A binder for this site has a mixed chemical problem to solve. The target, a helix-turn-helix domain-containing protein from Blautia, presents acids and bases side by side, among tyrosines, histidines and a few greasy side chains. Polar groups that give up water need new partners, and nonpolar ones need something to rest against.

The target sequence: MAKYKAQITEMDIEIIKKMAANDMNVTQTALGLNYHRNTVVYHLEKIERITGHNPYSFYGLVELISKFG

The starting antibody Fv: VH: EVKLEESGGGLVQAGGSMKLSCVASGFTFSKHYFNWVRQSPEKGLEWVAEIWNKRNNYATHYAESVKGRFSISRDDSRSTVYLQMNNLRAEDTGIYYCTRSSLDNPITMDYWGQGTSVTVSS VL: DIVLTQSPASLAVSPGQRATISCRPSESVTEDGVNFLNWFQQKPGQPPKLLIYAGSNLESGVPARFTGSGSGTDFSLNIHPMEEDDIAMYFCQQSISDSRTFGGGTKLEIK

A model of the two together, with the target as the first chain:
Amino acid sequence: MAKYKAQITEMDIEIIKKMAANDMNVTQTALGLNYHRNTVVYHLEKIERITGHNPYSFYGLVELISKFG
Amino acid sequence: EVKLEESGGGLVQAGGSMKLSCVASGFTFSKHYFNWVRQSPEKGLEWVAEIWNKRNNYATHYAESVKGRFSISRDDSRSTVYLQMNNLRAEDTGIYYCTRSSLDNPITMDYWGQGTSVTVSS
Amino acid sequence: DIVLTQSPASLAVSPGQRATISCRPSESVTEDGVNFLNWFQQKPGQPPKLLIYAGSNLESGVPARFTGSGSGTDFSLNIHPMEEDDIAMYFCQQSISDSRTFGGGTKLEIK
């Protein structure tokens, strides 16, 4: 838990929630956040690298929301 | 151990077509995004096209200068990236590099092949 | 497209001294505190090689004498101390937009 908190930001958490709300669609998530798509990709890959959970998948998002939601 | 090896370049007449290949080895091909980047003395380095991985539905993006003329594709079973180039113009002349994404930062290009030379004559 | 203006176009530096290369994007390449600006080195007859990603992160295997800094529309690459092995072209590249662009390059030479 402490390991993740030092590296996972509030924006990362918002992106996790938006991925879940947008059926794991990166482009729709970026539109909903008014961000460049590549910013969302950057955060998603960082999240997977740090946590080991796949934010592009249902199971991964369930784990991530459980930890941070 | 990581290799990207481009082939298929050469001399072609303006208006012609050419298909480039990039064979990859030494890493997990299916996880990476790939790009084509070209280089000429006149224009320097120019990004041409990208293709994403399967979990992103193999999404593709193109530079405006090649849109509608070039098509990037990949065959994960052969660990190969392709660039189909149609209606070639003199300004398409250059060295074409295949690049892979970094797993740590997938929007950067952490490994580049040696390139294949394309010359479009008028 | 985002235009990246590099300066100087050419730079000659004595070994052991400091080389500084500037990159100025036409619009901000920073979003949510992330710098989408990369630096590449290209030696004669070779493809470009990644040095610095996300503004200031050193790529694995790149010597610590390379330092990237800056944000927004103002970035720099610093090489200190300069070594003969650093003779090359240097390019910045933005990755914030789908339509990536490169700077025009800076030629670094021994003085």

Every structure and binding effect here is computed, and none is measured in a lab. Antibody residues carry H: or L: for the heavy or light chain, numbered sequentially along each, while target residues have no prefix. Each candidate is compared with the parent, the best design so far.

How would L:D32R change the interaction with the target? It likely wouldn't, and the parent stays. In CDR-L1, the aspartate lies against M11 and Y35 and hydrogen-bonds to H43. Arginine keeps that packing and bonds to Y35 instead, while neighboring L:E31 loses its packing on T39. The even result suggests that this spot has no strict need for a negative charge.

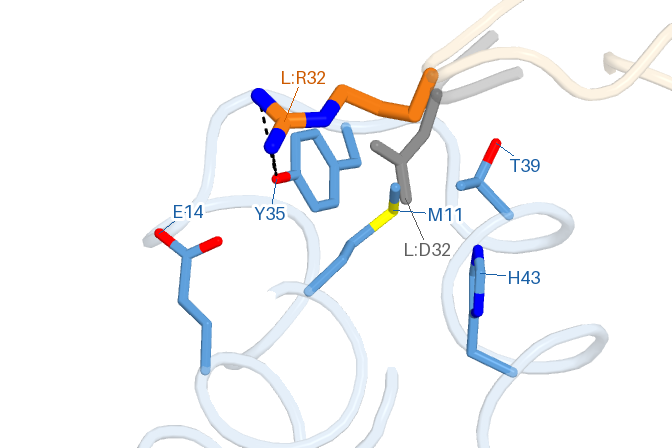
L:D32R near M11, Y35 and H43, with the old side chain in gray, the new one in orange and target residues in blue. These views use one predicted model apiece and draw its polar contacts as dashes; the text goes by what most predictions agree on, which may be fewer bonds.

Does binding get worse or better with H:E50R? Most likely neither, so it is not kept. This CDR-H2 glutamate forms a salt bridge with R37, whereas arginine finds no stable partner. The L:D98 bridge to R37 also goes, as does the packing of H:D104 on R49. H:N56 picks up a hydrogen bond to R37, which may partly compensate.

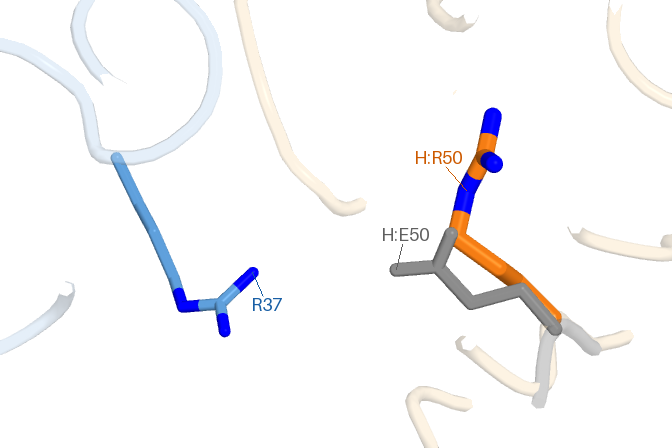
H:E50R beside R37.

Does L:F36D raise, lower or preserve binding? It lowers it, by prediction, and is dropped. The CDR-L1 phenylalanine rests on N38, T39 and Y42, and with aspartate the complex cannot be modelled reliably. A short, charged side chain probably covers that surface poorly and is costly to pull out of water.

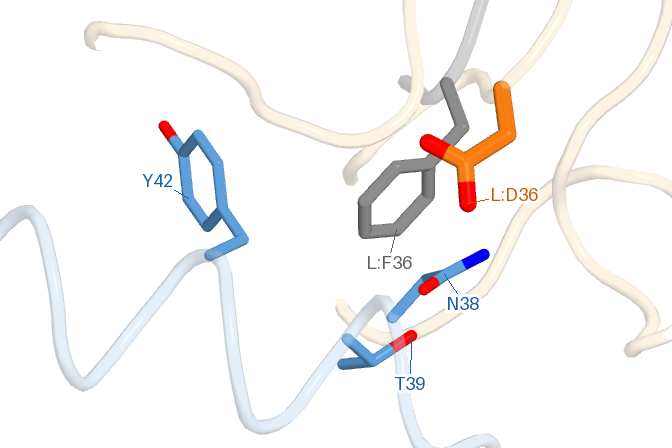
L:F36D with N38, T39 and Y42.

Would you expect L:E31L/L:V34R to loosen the binder's hold? Yes, the predicted hold loosens, and the parent stands. L:E31 packs on Y35, H36 and T39, and hydrogen-bonds to T39 and to the side chain and backbone of H36. L:V34 leans on Y42. Leucine cannot form those bonds, and arginine puts a long cation where a compact nonpolar group sat. With no dependable pose and both substitutions made together, this candidate cannot apportion the blame.

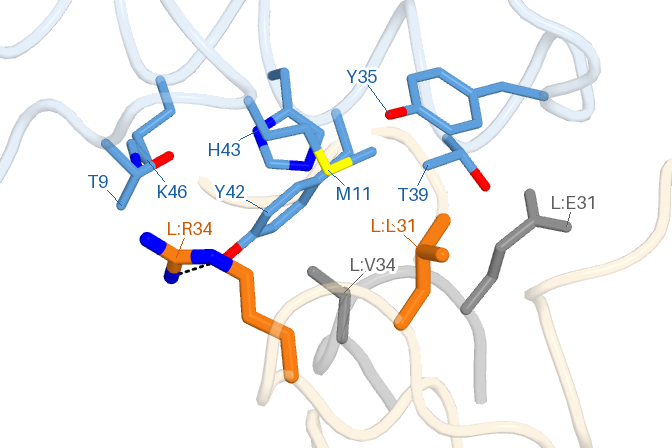
L:E31L/L:V34R among Y35, T39, Y42 and H43.

Is there any binding benefit from L:E31R? None: it is a predicted liability and is set aside. The arginine's contacts are uncertain because no convincing pose emerges. Glutamate accepts hydrogen bonds, as a backbone NH requires, while arginine's side chain donates them, so it is probably a poor match for the site around H36 and T39.

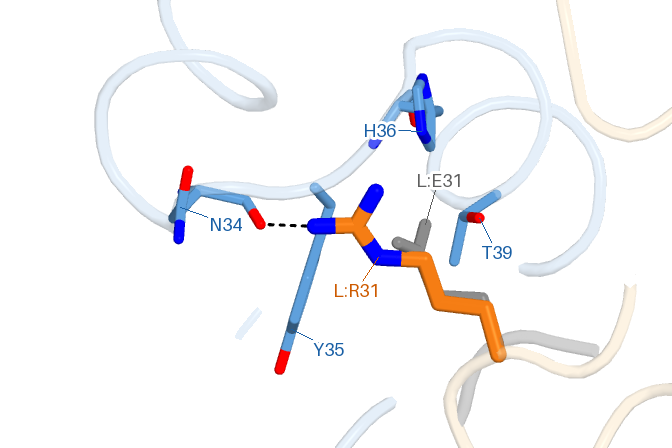
L:E31R near Y35, H36 and T39.

What would H:R55M do to the interaction? It would weaken it greatly in the prediction, so arginine stays. From CDR-H2, H:R55 forms salt bridges with E45 and E48, hydrogen-bonds to N54 and packs on Y56. The methionine variant has no trustworthy pose. Methionine offers length and flexibility without the charged tip, which suggests that the polar interactions matter most here.

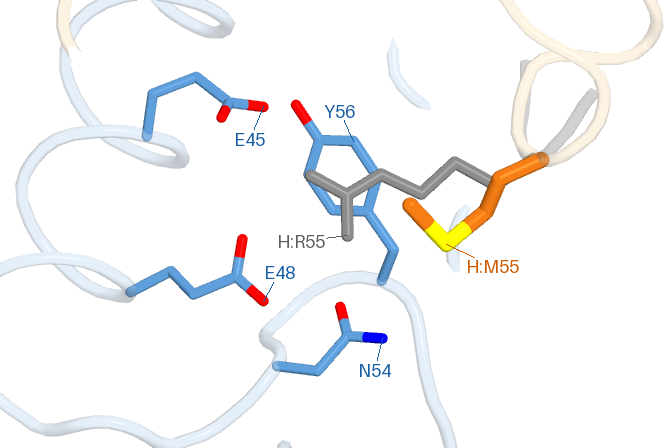
H:R55M, laid onto the parent's pose, with E45, E48, N54 and Y56.

Is binding worse or better with L:E31Y? Much worse, most likely, and it is discarded. Again the binder cannot be placed with confidence. Tyrosine can hydrogen-bond, but its neutral hydroxyl sits at the end of a bulky ring and probably cannot reproduce the carboxylate's fit against H36 and T39.

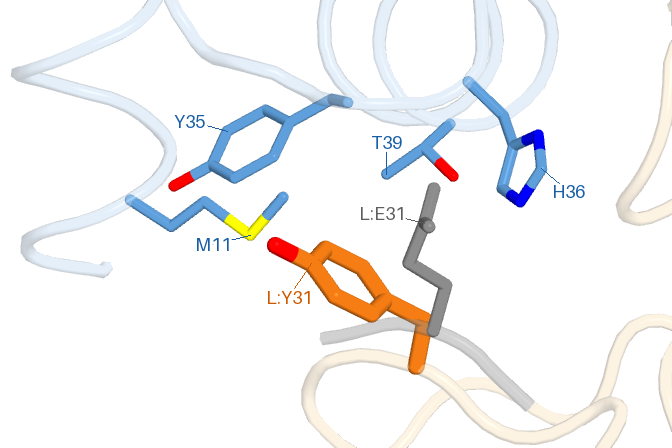
L:E31Y near Y35, H36 and T39.

Is binding raised, lowered or preserved by L:D32A? The prediction has it raised, and this candidate becomes the parent. Alanine still packs on M11 and Y35, and a hydrogen bond to H43 is now made through the backbone. Elsewhere, H:Y33 settles on V41. Since arginine brought no gain here, the advantage may lie in a small, neutral residue that keeps the contacts without burying either charge.

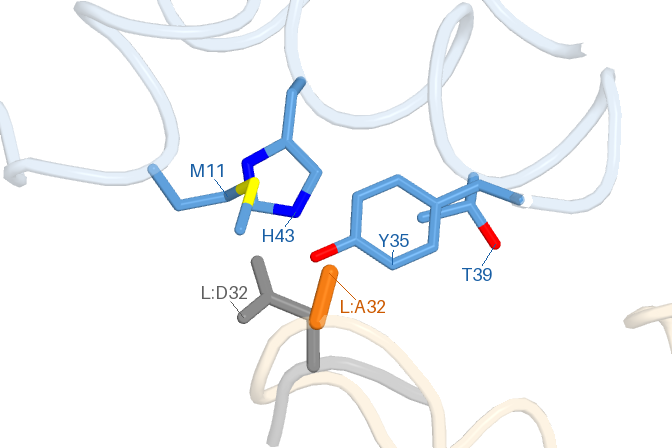
L:D32A with M11, Y35 and H43.

Should H:R55H/L:D98N loosen the hold on the target? Yes, the modelled hold is looser, and the pair is not adopted. Histidine keeps the hydrogen bond to N54 but loses the parent's salt bridge with E48 and its packing on Y56. In CDR-L3, asparagine gives up the L:D98 bridge to R37 and only grazes N38. H:Y33 also leaves V41. Lost charge pairing is a plausible cause, though either substitution could be responsible.

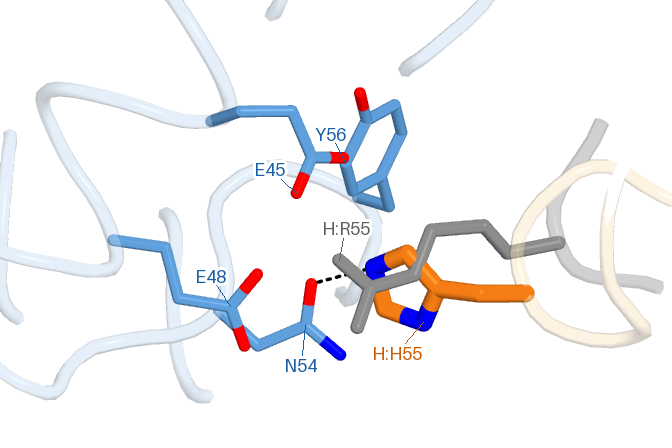
H:R55H with E45, E48, N54 and Y56.

Does H:R55I/L:D98N bring any benefit? No, it is a severe predicted liability, with no reliable pose, and is dropped. It differs from the previous candidate only at H:55, so isoleucine suits that position less well than histidine. Like methionine, it can neither pair with E48 nor bond to N54, whereas histidine at least manages the latter.

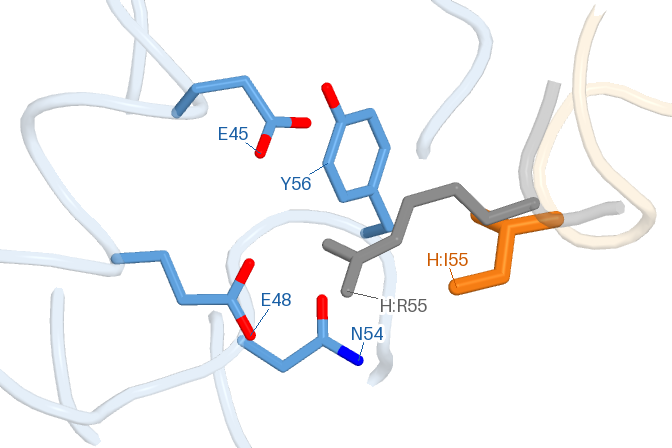
H:R55I with E45, E48, N54 and Y56.

How would L:E31L alone change the interaction? It is predicted to weaken it sharply, leaving the parent in place. No credible pose is found, and this time leucine does the damage without any change at L:V34. It is close to glutamate in size, so filling the space appears insufficient without the hydrogen bonds to H36 and T39.

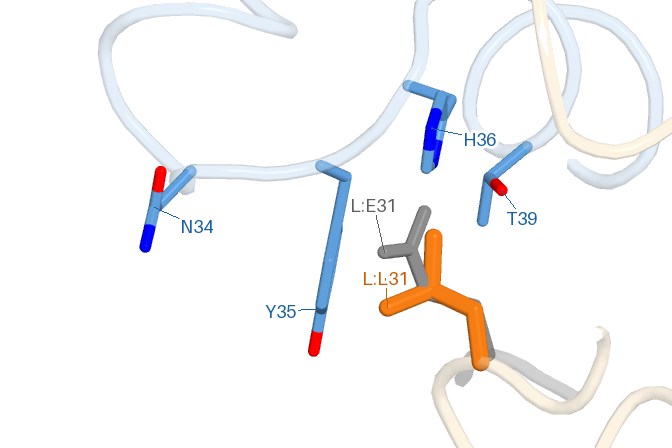
L:E31L, laid onto the parent's pose, near Y35, H36 and T39.

Does H:P106L make binding worse or better? Better, most likely, and it is carried forward. In the parent this CDR-H3 proline packs on E45. Leucine does the same, while H:Y33 loses its contact with V41, so the contacts do not explain the gain. Leucine might fit the nonpolar stem of E45 more closely, or removing proline might let the loop relax.

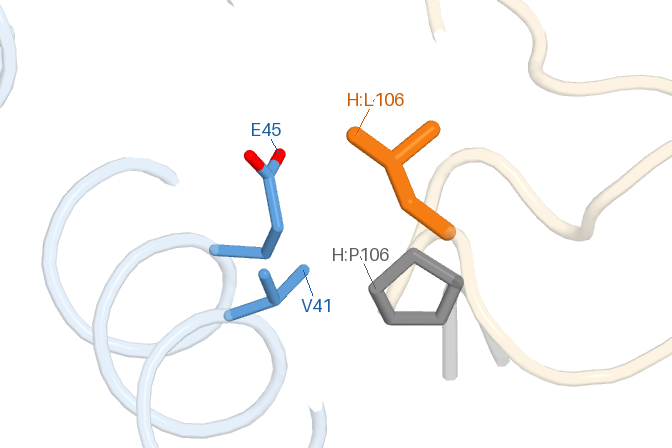
H:P106L beside V41 and E45.

Will L:S95P/L:D98N raise, lower or preserve binding? The pair lowers predicted binding and is not kept. Proline retains the backbone hydrogen bond from L:S95 to N38, but asparagine merely brushes R37, where aspartate made a salt bridge. Packing is also lost between H:D104 and R49 and between L:F36 and N38. A stiffer CDR-L3, the missing charge or both could be the reason.

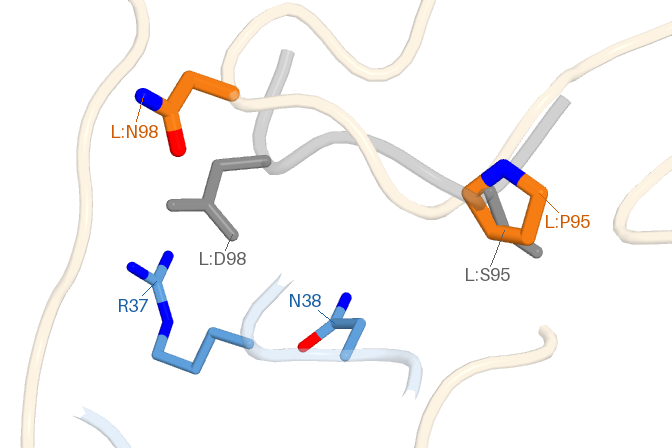
L:S95P/L:D98N with R37 and N38.

Would you expect H:W52R/H:N56L to loosen the hold? No, it tightens in the prediction, giving a new parent. In CDR-H2, tryptophan's packing on R37 and V41 gives way to an arginine hydrogen bond with N38. Leucine packs on V26 and Y56, nonpolar surfaces that asparagine hardly reached. H:Y33 returns to V41, while H:H61 stops packing on R37. Both new side chains have suitable partners, and neither can be credited alone.

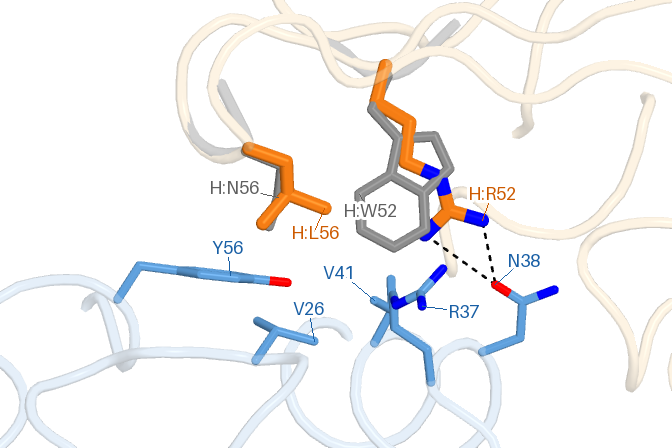
H:W52R/H:N56L among V26, R37, N38, V41 and Y56.

Any binding benefit from L:A54D? No benefit and no harm are predicted, so alanine stays. This CDR-L2 residue scarcely meets Y42, and aspartate reaches it with a hydrogen bond. However, H:Y33 and H:I107 both lose their packing on V41, which may cancel whatever the bond adds.

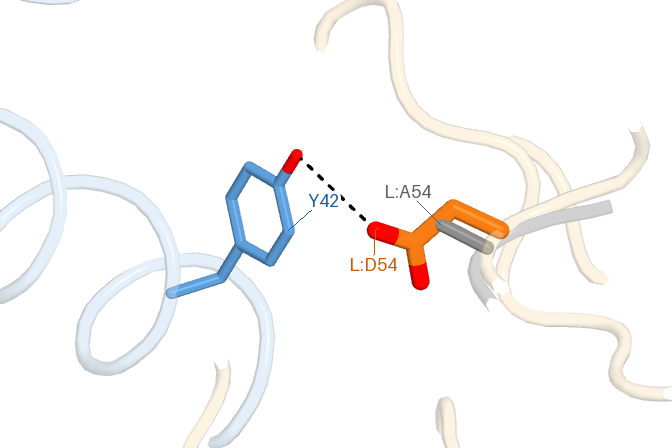
L:A54D beside Y42.

How would L:R100Y affect the interaction? It likely wouldn't, and the parent is retained. Arginine and tyrosine alike only skim N38 from CDR-L3. The packing of H:I107 on V41 and of L:E31 on H36 disappears, along with a backbone hydrogen bond from L:S97 to N38. The contacts do not show why these losses come at no apparent cost.

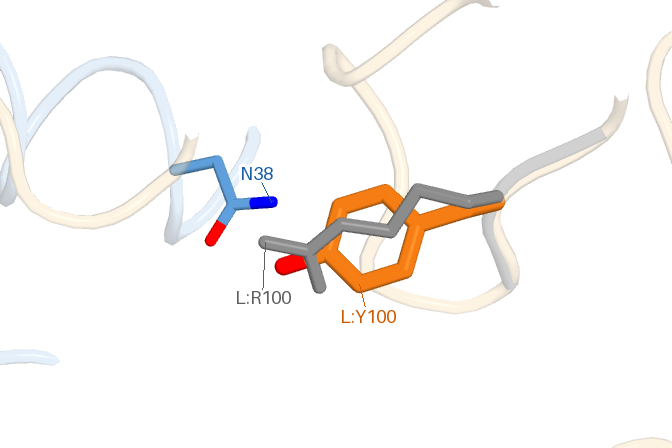
L:R100Y beside N38.

The best design overall carries L:D32A, H:P106L and H:W52R/H:N56L. It has a confidently modelled interface and is predicted to bind far better than the starting antibody.

Its sequence: VH: EVKLEESGGGLVQAGGSMKLSCVASGFTFSKHYFNWVRQSPEKGLEWVAEIRNKRLNYATHYAESVKGRFSISRDDSRSTVYLQMNNLRAEDTGIYYCTRSSLDNLITMDYWGQGTSVTVSS VL: DIVLTQSPASLAVSPGQRATISCRPSESVTEAGVNFLNWFQQKPGQPPKLLIYAGSNLESGVPARFTGSGSGTDFSLNIHPMEEDDIAMYFCQQSISDSRTFGGGTKLEIK

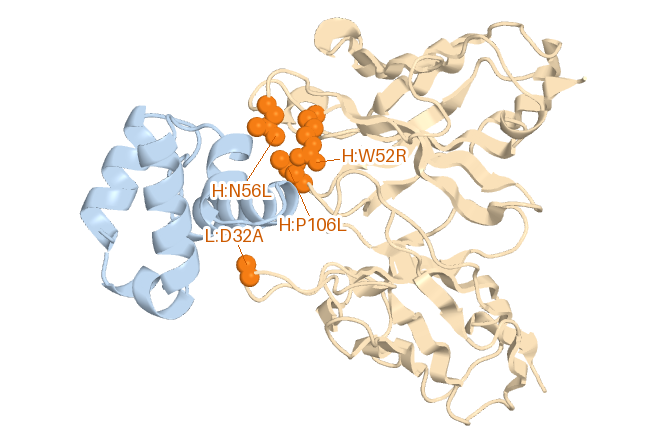
The final complex, with the target in pale blue, the binder in pale orange and side chains that differ from the start as orange spheres.

So what does this target want? The predictions favor polar anchors with nonpolar packing between them. One anchor is glutamate at L:31, bonded to H36 and T39. Another is arginine at H:55, paired with E45 and E48 and bonded to N54. Phenylalanine at L:36 covers N38, T39 and Y42. Aspartate at L:98, facing R37, is the prudent choice, although it is only ever replaced alongside other substitutions.

Around these, the predictions favor a small, neutral residue at L:32, leucine at H:106 against E45, and the combination of arginine at H:52 toward N38 with leucine at H:56 on V26 and Y56. They disfavor leucine, arginine or tyrosine at L:31, nonpolar side chains at H:55 and aspartate at L:36. The substitutions tried at H:50, L:54 and L:100 leave predicted binding about the same, even where a hydrogen bond is gained.